Client: What is the starting design, and how does it sit? The target is a helix-turn-helix domain-containing protein from Alphaproteobacteria, possibly just one domain of it.

Target sequence: MNIAEIFAANLRAVRVARGISQAKLANSAGLNTKYVGRLERGRQSPALTTVAAIADALSIEPAEFIAHDPSRVIKLASST

Starting nanobody: QVQLVESGGGLVQAGGSLRLSCAASGSDFIINIMGWYRQAPGKQRELVAVIFSGGSTVYADSVEGRSTISSDNAKNTVYLQLSSLKPEDTAVYYCNAKAESLSESKDVTEYWGQGTQVTVSS

Computed backbone of the complex, before any changes:
């Protein structure tokens, strides 16, 4: 998988684990909802500032979204 | 909407094993994450294990090496095999599912089962 696909998989996993719609995530991160949809489909690479905004909205370190093993980010997102 | 039906709890001696099952049913949803949480008397509910639809699994440190979560995607059912059970594993075990709606908004809803008691005697 390329880096855009890795980011997409990690993002969707965290968002769903947190119970958040794409629209709510987009609003929280100051992003367009269609753009979040494209990111989650791996169809667009995010700018680093976009990664930071998403990470802040989800309270997860930006580096977790590009890890090859998604189990770590899923564990962080699945904690109460 | 999703309904979760748990089974497999009960009384077991320390060192024993149990297999918990959770079957999900309903329509108009895609289940992305299923798993188990537990709550012992006087404690907060804590994660035990989850399995993501892509097959990735996460275990709490307290059960790692002693538990296995697996799924039968054709039946929307997950299983938790617990082994080497200890009295501190005594708790009500709750099935949990997070599902996305089929709508364009991709709303996510969390569902809980009613819980199944696991009691480990010393």

Consultant: Every structure and outcome here is a model prediction, so experiments might disagree. Numbering is sequential along each chain, with no antibody scheme.

The binder's Asn32, Ile33, Phe52 and Lys98 gather around a helix bearing the target's Ala13, Val16 and Ala17. In CDR3, Glu100 forms salt bridges with target Arg12 and Arg15, while Lys106 and Val108 reach the stretch from target Gly19 to Gln22. CDR2 and framework Asp61 meet the target's Ser71, Ile74 and Lys75.

Client: In the binder's CDR3, Glu104 grazes target Gln22, and Ser105 brushes Ser21, Gln22 and Ala23. Does p.Glu104Asn + p.Ser105Lys weaken predicted binding?

Consultant: Yes, it does, and the variant has no reliable placement. The pair shifts the loop toward positive charge, which may suit this arginine-bearing face poorly, but neither mutation is isolated.

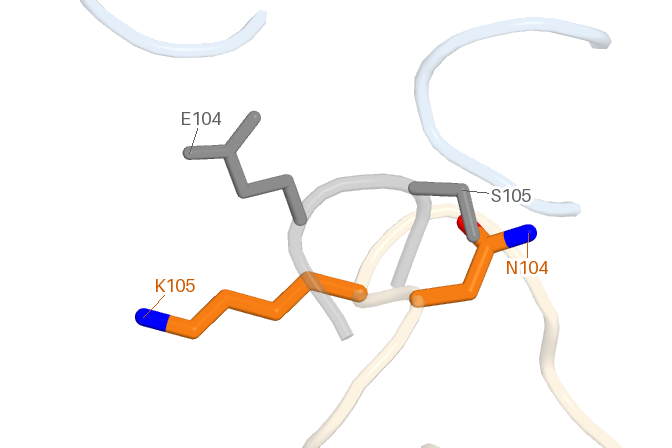
p.Glu104Asn + p.Ser105Lys on the earlier pose, with no target residue near enough to draw; close-ups show old side chains gray, new ones orange and target residues blue. The close-ups each come from a single predicted structure, whose polar contacts are dashed; the discussion ignores those that don't recur across predictions.

Client: Binder Val58 rests against target Ser71, Ile74 and Lys75, and Lys106 against Gln22. Is p.Val58Ile + p.Lys106Gly predicted to strengthen or weaken binding?

Consultant: To weaken it, with no dependable pose. Isoleucine might crowd the target helix, while glycine gives up a side-chain contact; either could matter.

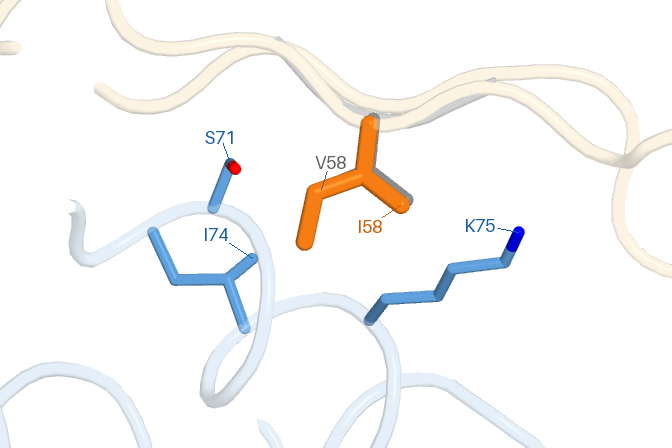
p.Val58Ile on the earlier pose, with target Ser71, Ile74 and Lys75.

Client: Binder Tyr59 makes a backbone hydrogen bond to target Lys75. Is predicted binding better after p.Tyr59Gln, or not?

Consultant: Not better; about unchanged, so the start remains the running best. A backbone bond need not depend on the side chain, though the pose is too uncertain to show whether it survives.

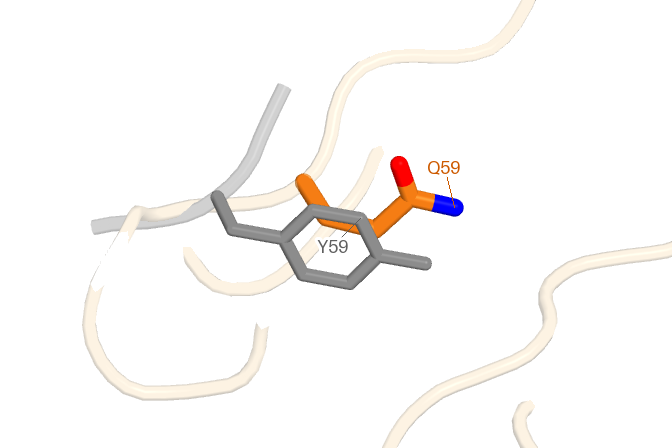
p.Tyr59Gln, with no target residue near enough to draw.

Client: Binder Asn32 lies against target Val16, and Ser105 skims Ser21 to Ala23. What's the predicted effect of p.Asn32Tyr + p.Ser105Ile?

Consultant: Negative. No clear binding arrangement emerges. Both mutations enlarge small polar residues, so crowding is possible, but there are no trustworthy contacts to check.

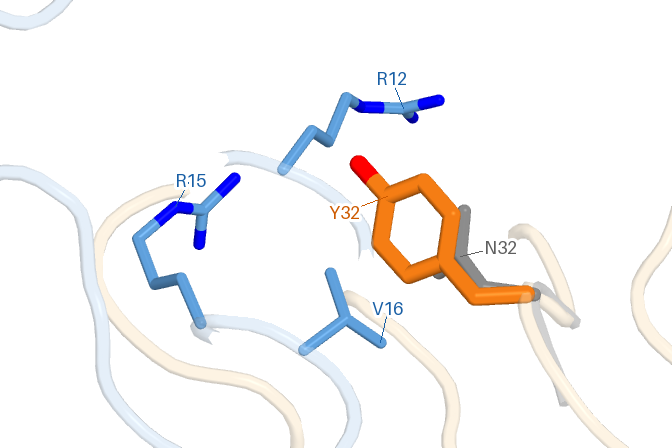
p.Asn32Tyr on the earlier pose, with target Arg12, Arg15 and Val16.

Client: Binder Ile33 contacts target Val16 and Ala17, and Lys106 contacts Gln22. Does p.Ile33Tyr + p.Lys106Gly weaken binding in the prediction?

Consultant: No, it strengthens it, and this becomes the running best. Tyr33 touches Ala17 and reaches target Ser78, packing there and forming a hydrogen bond. Gly106 only grazes Arg15, Ser21 and Gln22. Binder Phe52 picks up Val16, and Lys98 bonds to Ala17's backbone. Tyrosine plausibly helps by bridging two target helices, though the mutations share the credit.

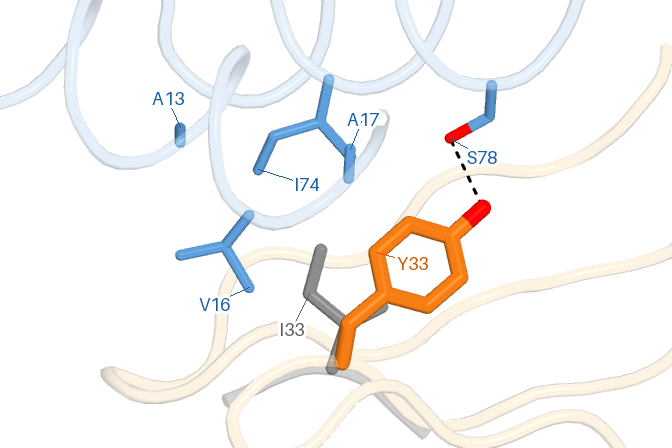
p.Ile33Tyr, with target Ala13, Val16, Ala17, Ile74 and Ser78.

Client: In that design, binder Tyr59 retains its backbone bond to target Lys75, and Ser105 has no persistent contact. Is p.Tyr59Gln + p.Ser105Thr expected to strengthen or weaken binding?

Consultant: To strengthen it, so both carry forward. Gln59 keeps the bond and Thr105 brushes target Gln22. Such small contact changes leave the gain unexplained, and the earlier neutral result for Gln59 came from a different background.

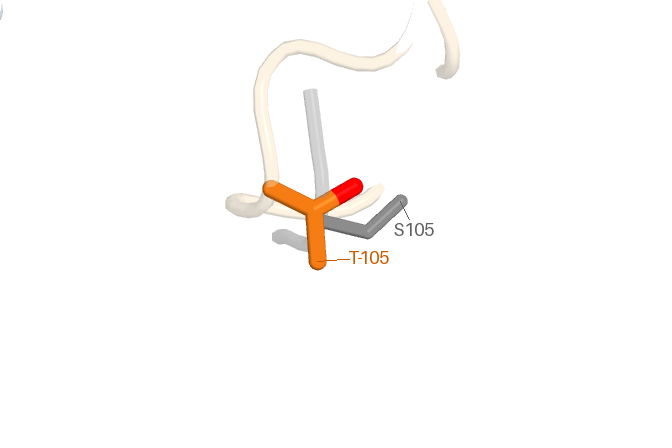
p.Ser105Thr, with no target residue near enough to draw.

Client: Binder Ser56 lightly touches target Pro70, Ser71 and Ile74, as Asp107 does Ser21. Is modelled binding better after p.Ser56Gly + p.Asp107Glu?

Consultant: No, it's worse. Those light touches persist and binder Phe52 gains Arg12, but target Ser78 loses its packing with binder Tyr33 and Leu47, and its backbone bond to Tyr37. Perhaps a more flexible CDR2 or the longer acid shifts the binder away from that serine.

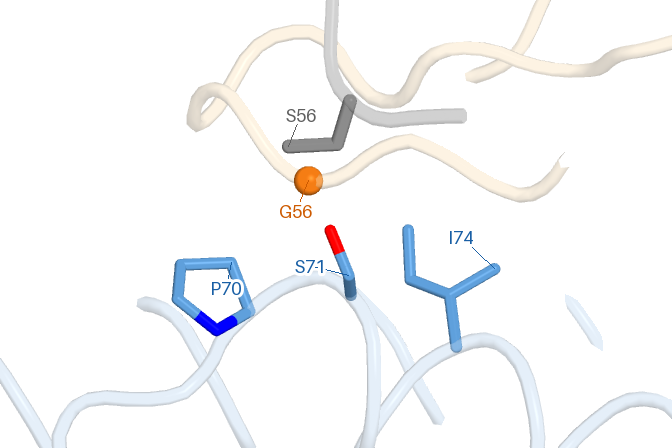
p.Ser56Gly, with target Pro70, Ser71 and Ile74.

Client: Binder Leu102, in CDR3, makes no lasting target contact. What's the computed effect of p.Leu102Gly?

Consultant: Positive, and it joins the running best. Gly102 makes no lasting contact either, so the interface offers no explanation. Glycine may let the loop turn more easily.

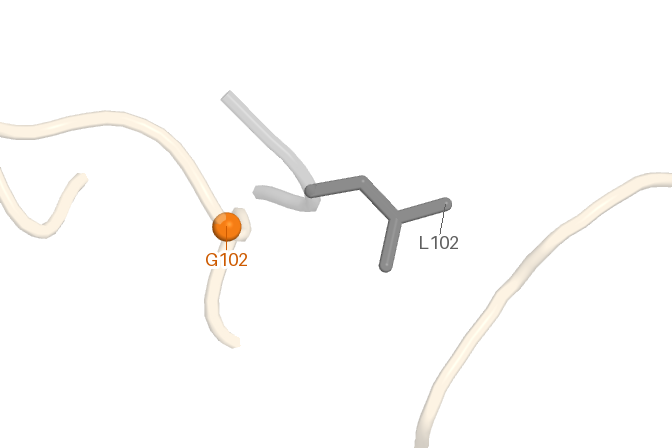
p.Leu102Gly, with no target residue near enough to draw.

Client: Binder Val58 meets target Ser71, Ile74 and Lys75. Glu100 pairs with Arg12 and Arg15, touches Val16, and sits near the target's like-charged Glu40. Does p.Val58Ile + p.Glu100Arg weaken predicted binding?

Consultant: Yes, greatly, and the binder finds no convincing position. Arginine would replace salt bridges with repulsion, probably outweighing any attraction to Glu40. Ile58 may contribute too.

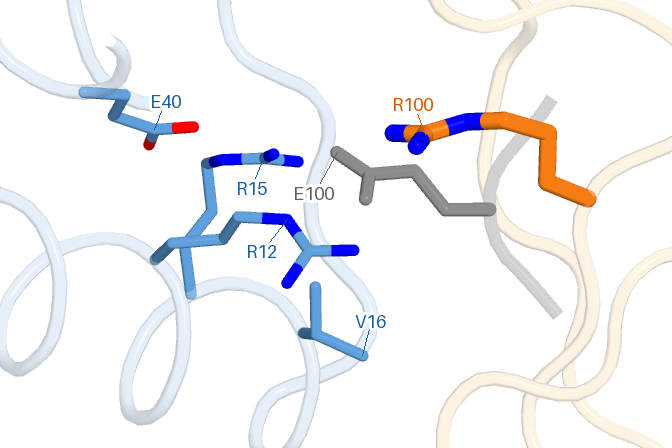
p.Glu100Arg on the earlier pose, with target Arg12, Arg15, Val16 and Glu40.

Client: Binder Val108 lies across target Val16, Gly19 and Ile20, and Glu100 holds the arginines. Is p.Glu100Arg + p.Val108Ile predicted to strengthen or weaken binding?

Consultant: To weaken it sharply, again without a reliable pose. The charge reversal is common to both large drops, making it the likelier cause, though it never appears alone.

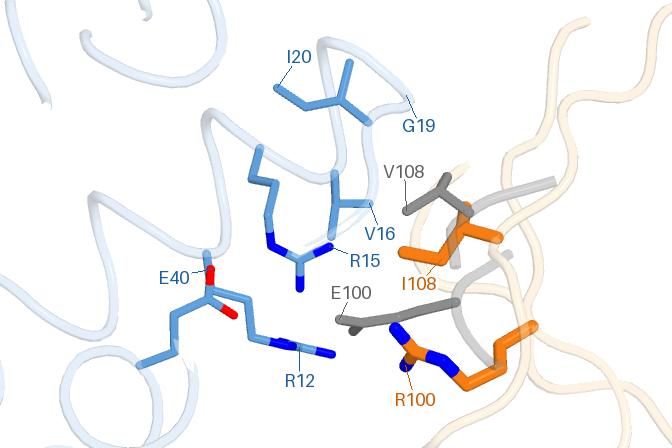
p.Glu100Arg + p.Val108Ile on the earlier pose, with target Arg12, Arg15, Val16, Gly19, Ile20 and Glu40.

Client: Binder Thr57 has a backbone hydrogen bond to target Ser71, and Val58 contacts Ser71, Ile74 and Lys75. Is predicted binding better after p.Thr57Pro + p.Val58Ala, or not?

Consultant: Better, yes; this is the new running best. Pro57 keeps the bond, and Ala58 still meets Ile74 and Lys75. In CDR3, Thr105 now nestles against target Ala23 and bonds with it backbone to backbone, while Gly106 forms a similar bond with Gln22. Tyr33's packing against Ser78 and Gln59's bond to Lys75 go. A stiffer, slimmer CDR2 may let the whole binder settle differently.

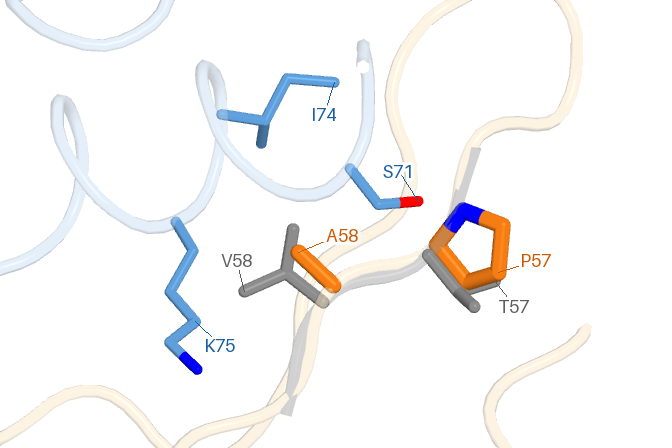
p.Thr57Pro + p.Val58Ala, with target Ser71, Ile74 and Lys75.

Client: Binder Gln59 now just grazes target Lys75, while Glu100 engages Arg12, Arg15 and Val16. What's the predicted effect of p.Gln59Asp + p.Glu100Asp?

Consultant: Negative. Asp59 regains the backbone bond to Lys75, and Asp100 keeps the salt bridges but leaves Val16. Binder Tyr33 and Val50 gain Ile74 and Val108 gains Val16, while Ala58 loses Ile74 and Thr105 stops resting on Ala23. The shorter acid may reach the arginines only at the expense of fit elsewhere.

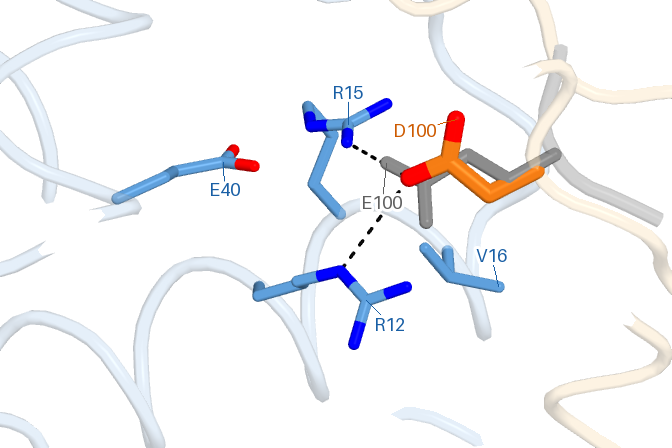
p.Glu100Asp, with target Arg12, Arg15, Val16 and Glu40.

Client: Binder Tyr33 touches target Ala17 and hydrogen-bonds to Ser78. Phe52 covers Arg12, Ala13, Val16 and Ile74. Does p.Tyr33Leu + p.Phe52Thr weaken modelled binding?

Consultant: Yes. Leu33 keeps only Ala17, and Thr52 only Ile74. Binder Leu47 gains Ser79 and Val108 gains Val16, but Thr105's packing on Ala23 and Gly106's bond with Gln22 disappear. The smaller side chains seem unable to span the two helices as the rings do.

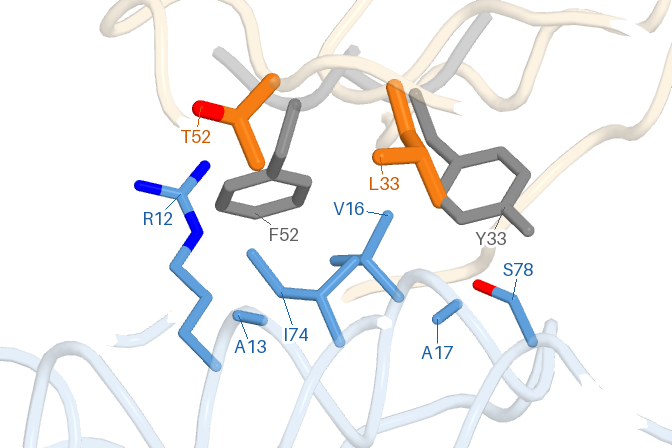
p.Tyr33Leu + p.Phe52Thr, with target Arg12, Ala13, Val16, Ala17, Ile74 and Ser78.

Client: With binder Tyr33 on target Ala17 and Ser78, and Glu100 on Val16 and the arginines, is p.Tyr33Phe + p.Glu100Asp expected to strengthen or weaken binding?

Consultant: To weaken it greatly. Phe33 keeps Ala17 but has no hydroxyl for Ser78, and Asp100 keeps the salt bridges without Val16. The same Thr105 and Gly106 contacts vanish. Preserving ring and charge appears insufficient, though the blame cannot be divided.

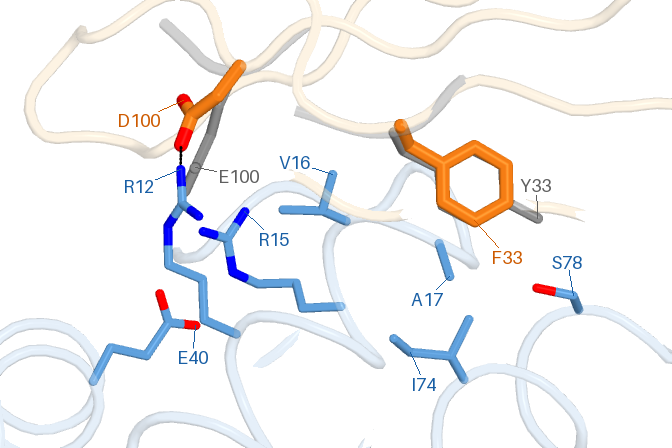
p.Tyr33Phe + p.Glu100Asp, with target Arg12, Arg15, Val16, Ala17, Glu40, Ile74 and Ser78.

Client: Binder Asn32 skims target Arg12 and Val16. Thr105 bonds backbone to backbone with Gln22 and Ala23, and leans on Ala23. Is predicted binding better after p.Asn32Val + p.Thr105Phe?

Consultant: No, it's far worse. Val32 and binder Val108 settle against Val16, but Phe105 retains only the Gln22 bond, and Gly106 loses its own. The bulky ring may disturb the backbone pairing, although Val32 could share responsibility.

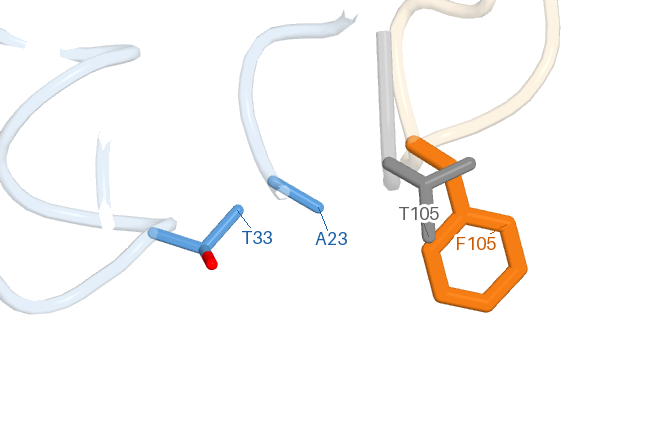
p.Thr105Phe, with target Ala23 and Thr33.

Client: What's the computed effect of p.Tyr33Leu alone, where the binder's tyrosine meets target Ala17 and Ser78?

Consultant: Negative. Leu33 still touches Ala17, but the Ser78 bond goes, along with Thr105's hold on Ala23. This isolates tyrosine's advantage over leucine, and suggests that its reach and hydroxyl help position the whole binder.

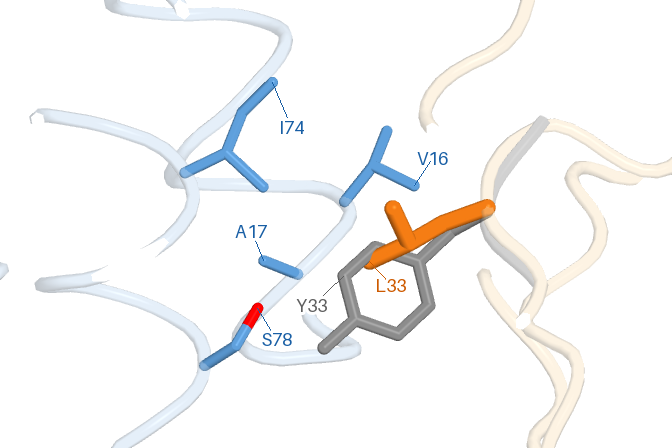
p.Tyr33Leu, with target Val16, Ala17, Ile74 and Ser78.

Client: Binder Gly106 uses its backbone to bond with target Arg15 and Gln22. Does p.Gly106Ile weaken predicted binding?

Consultant: No, binding looks unaffected, and glycine stays. Ile106 keeps the Gln22 bond and adds side-chain contact there, while the Arg15 bond and Thr105's backbone bonds drop out. The gain and losses may roughly cancel.

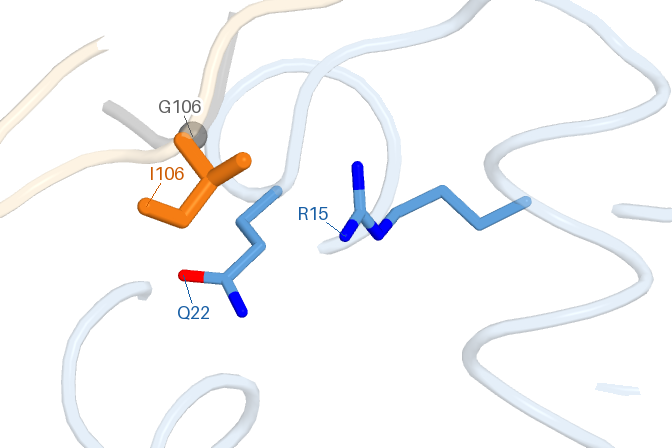
p.Gly106Ile, with target Arg15 and Gln22.

Client: Binder Ala58 sits against target Ile74 and Lys75. Lys98 lies along Val16 and Ala17, bonding to Ala17's backbone. Is p.Ala58Gln + p.Lys98Glu predicted to strengthen or weaken binding?

Consultant: To weaken it severely, leaving no credible pose. Glutamate cannot donate lysine's hydrogen bond to a backbone carbonyl, and glutamine may be too large at 58. Either could be responsible.

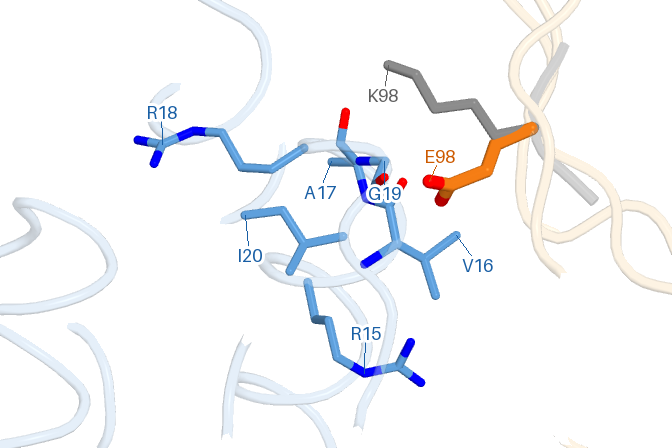
p.Lys98Glu on the earlier pose, with the target stretch from Arg15 to Ile20.

Client: Which design is best overall?

Consultant: The one carrying p.Ile33Tyr + p.Thr57Pro + p.Val58Ala + p.Tyr59Gln + p.Leu102Gly + p.Ser105Thr + p.Lys106Gly. Its predicted binding is far better than the start's, with moderate confidence in the interface.

Final sequence: QVQLVESGGGLVQAGGSLRLSCAASGSDFIINYMGWYRQAPGKQRELVAVIFSGGSPAQADSVEGRSTISSDNAKNTVYLQLSSLKPEDTAVYYCNAKAESGSETGDVTEYWGQGTQVTVSS

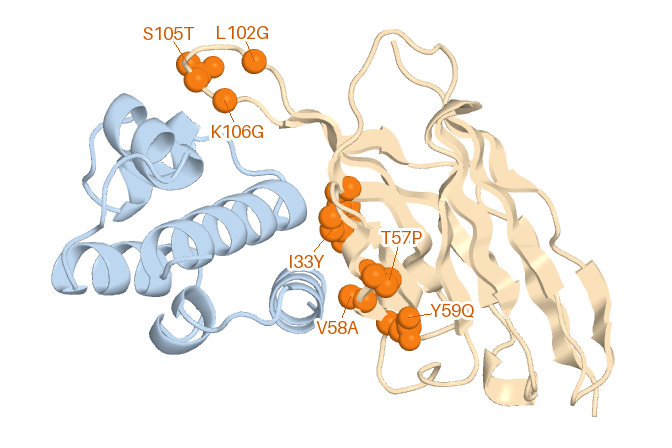
The final complex, with the target pale blue, the binder pale orange and side chains differing from the start as orange spheres.

Client: So what does this target want from a binder?

Consultant: The predictions favor aromatic residues bridging its helices: Tyr33 from target Ala17 to Ser78, and Phe52 from Arg12, Ala13 and Val16 to Ile74. They favor glutamate at binder position 100 for the arginines, and lysine at 98 for Ala17's backbone. CDR2 does best with Pro57 and a small Ala58. CDR3 does best with glycine at 102 and a modest Thr105 pairing with the target backbone at Gln22 and Ala23, while 106 accepts glycine or isoleucine. In support, binder Tyr37 and Leu47 meet Ser78, Asp61 meets Lys75, and Val108 covers Gly19 and Ile20.

The predictions argue against reversing the charge at 98 or 100, shortening Glu100, losing Tyr33's hydroxyl, shrinking Phe52, or adding bulk at 58 or 105. Most of those warnings rest on paired mutations, so the case for tyrosine at 33 is the most direct.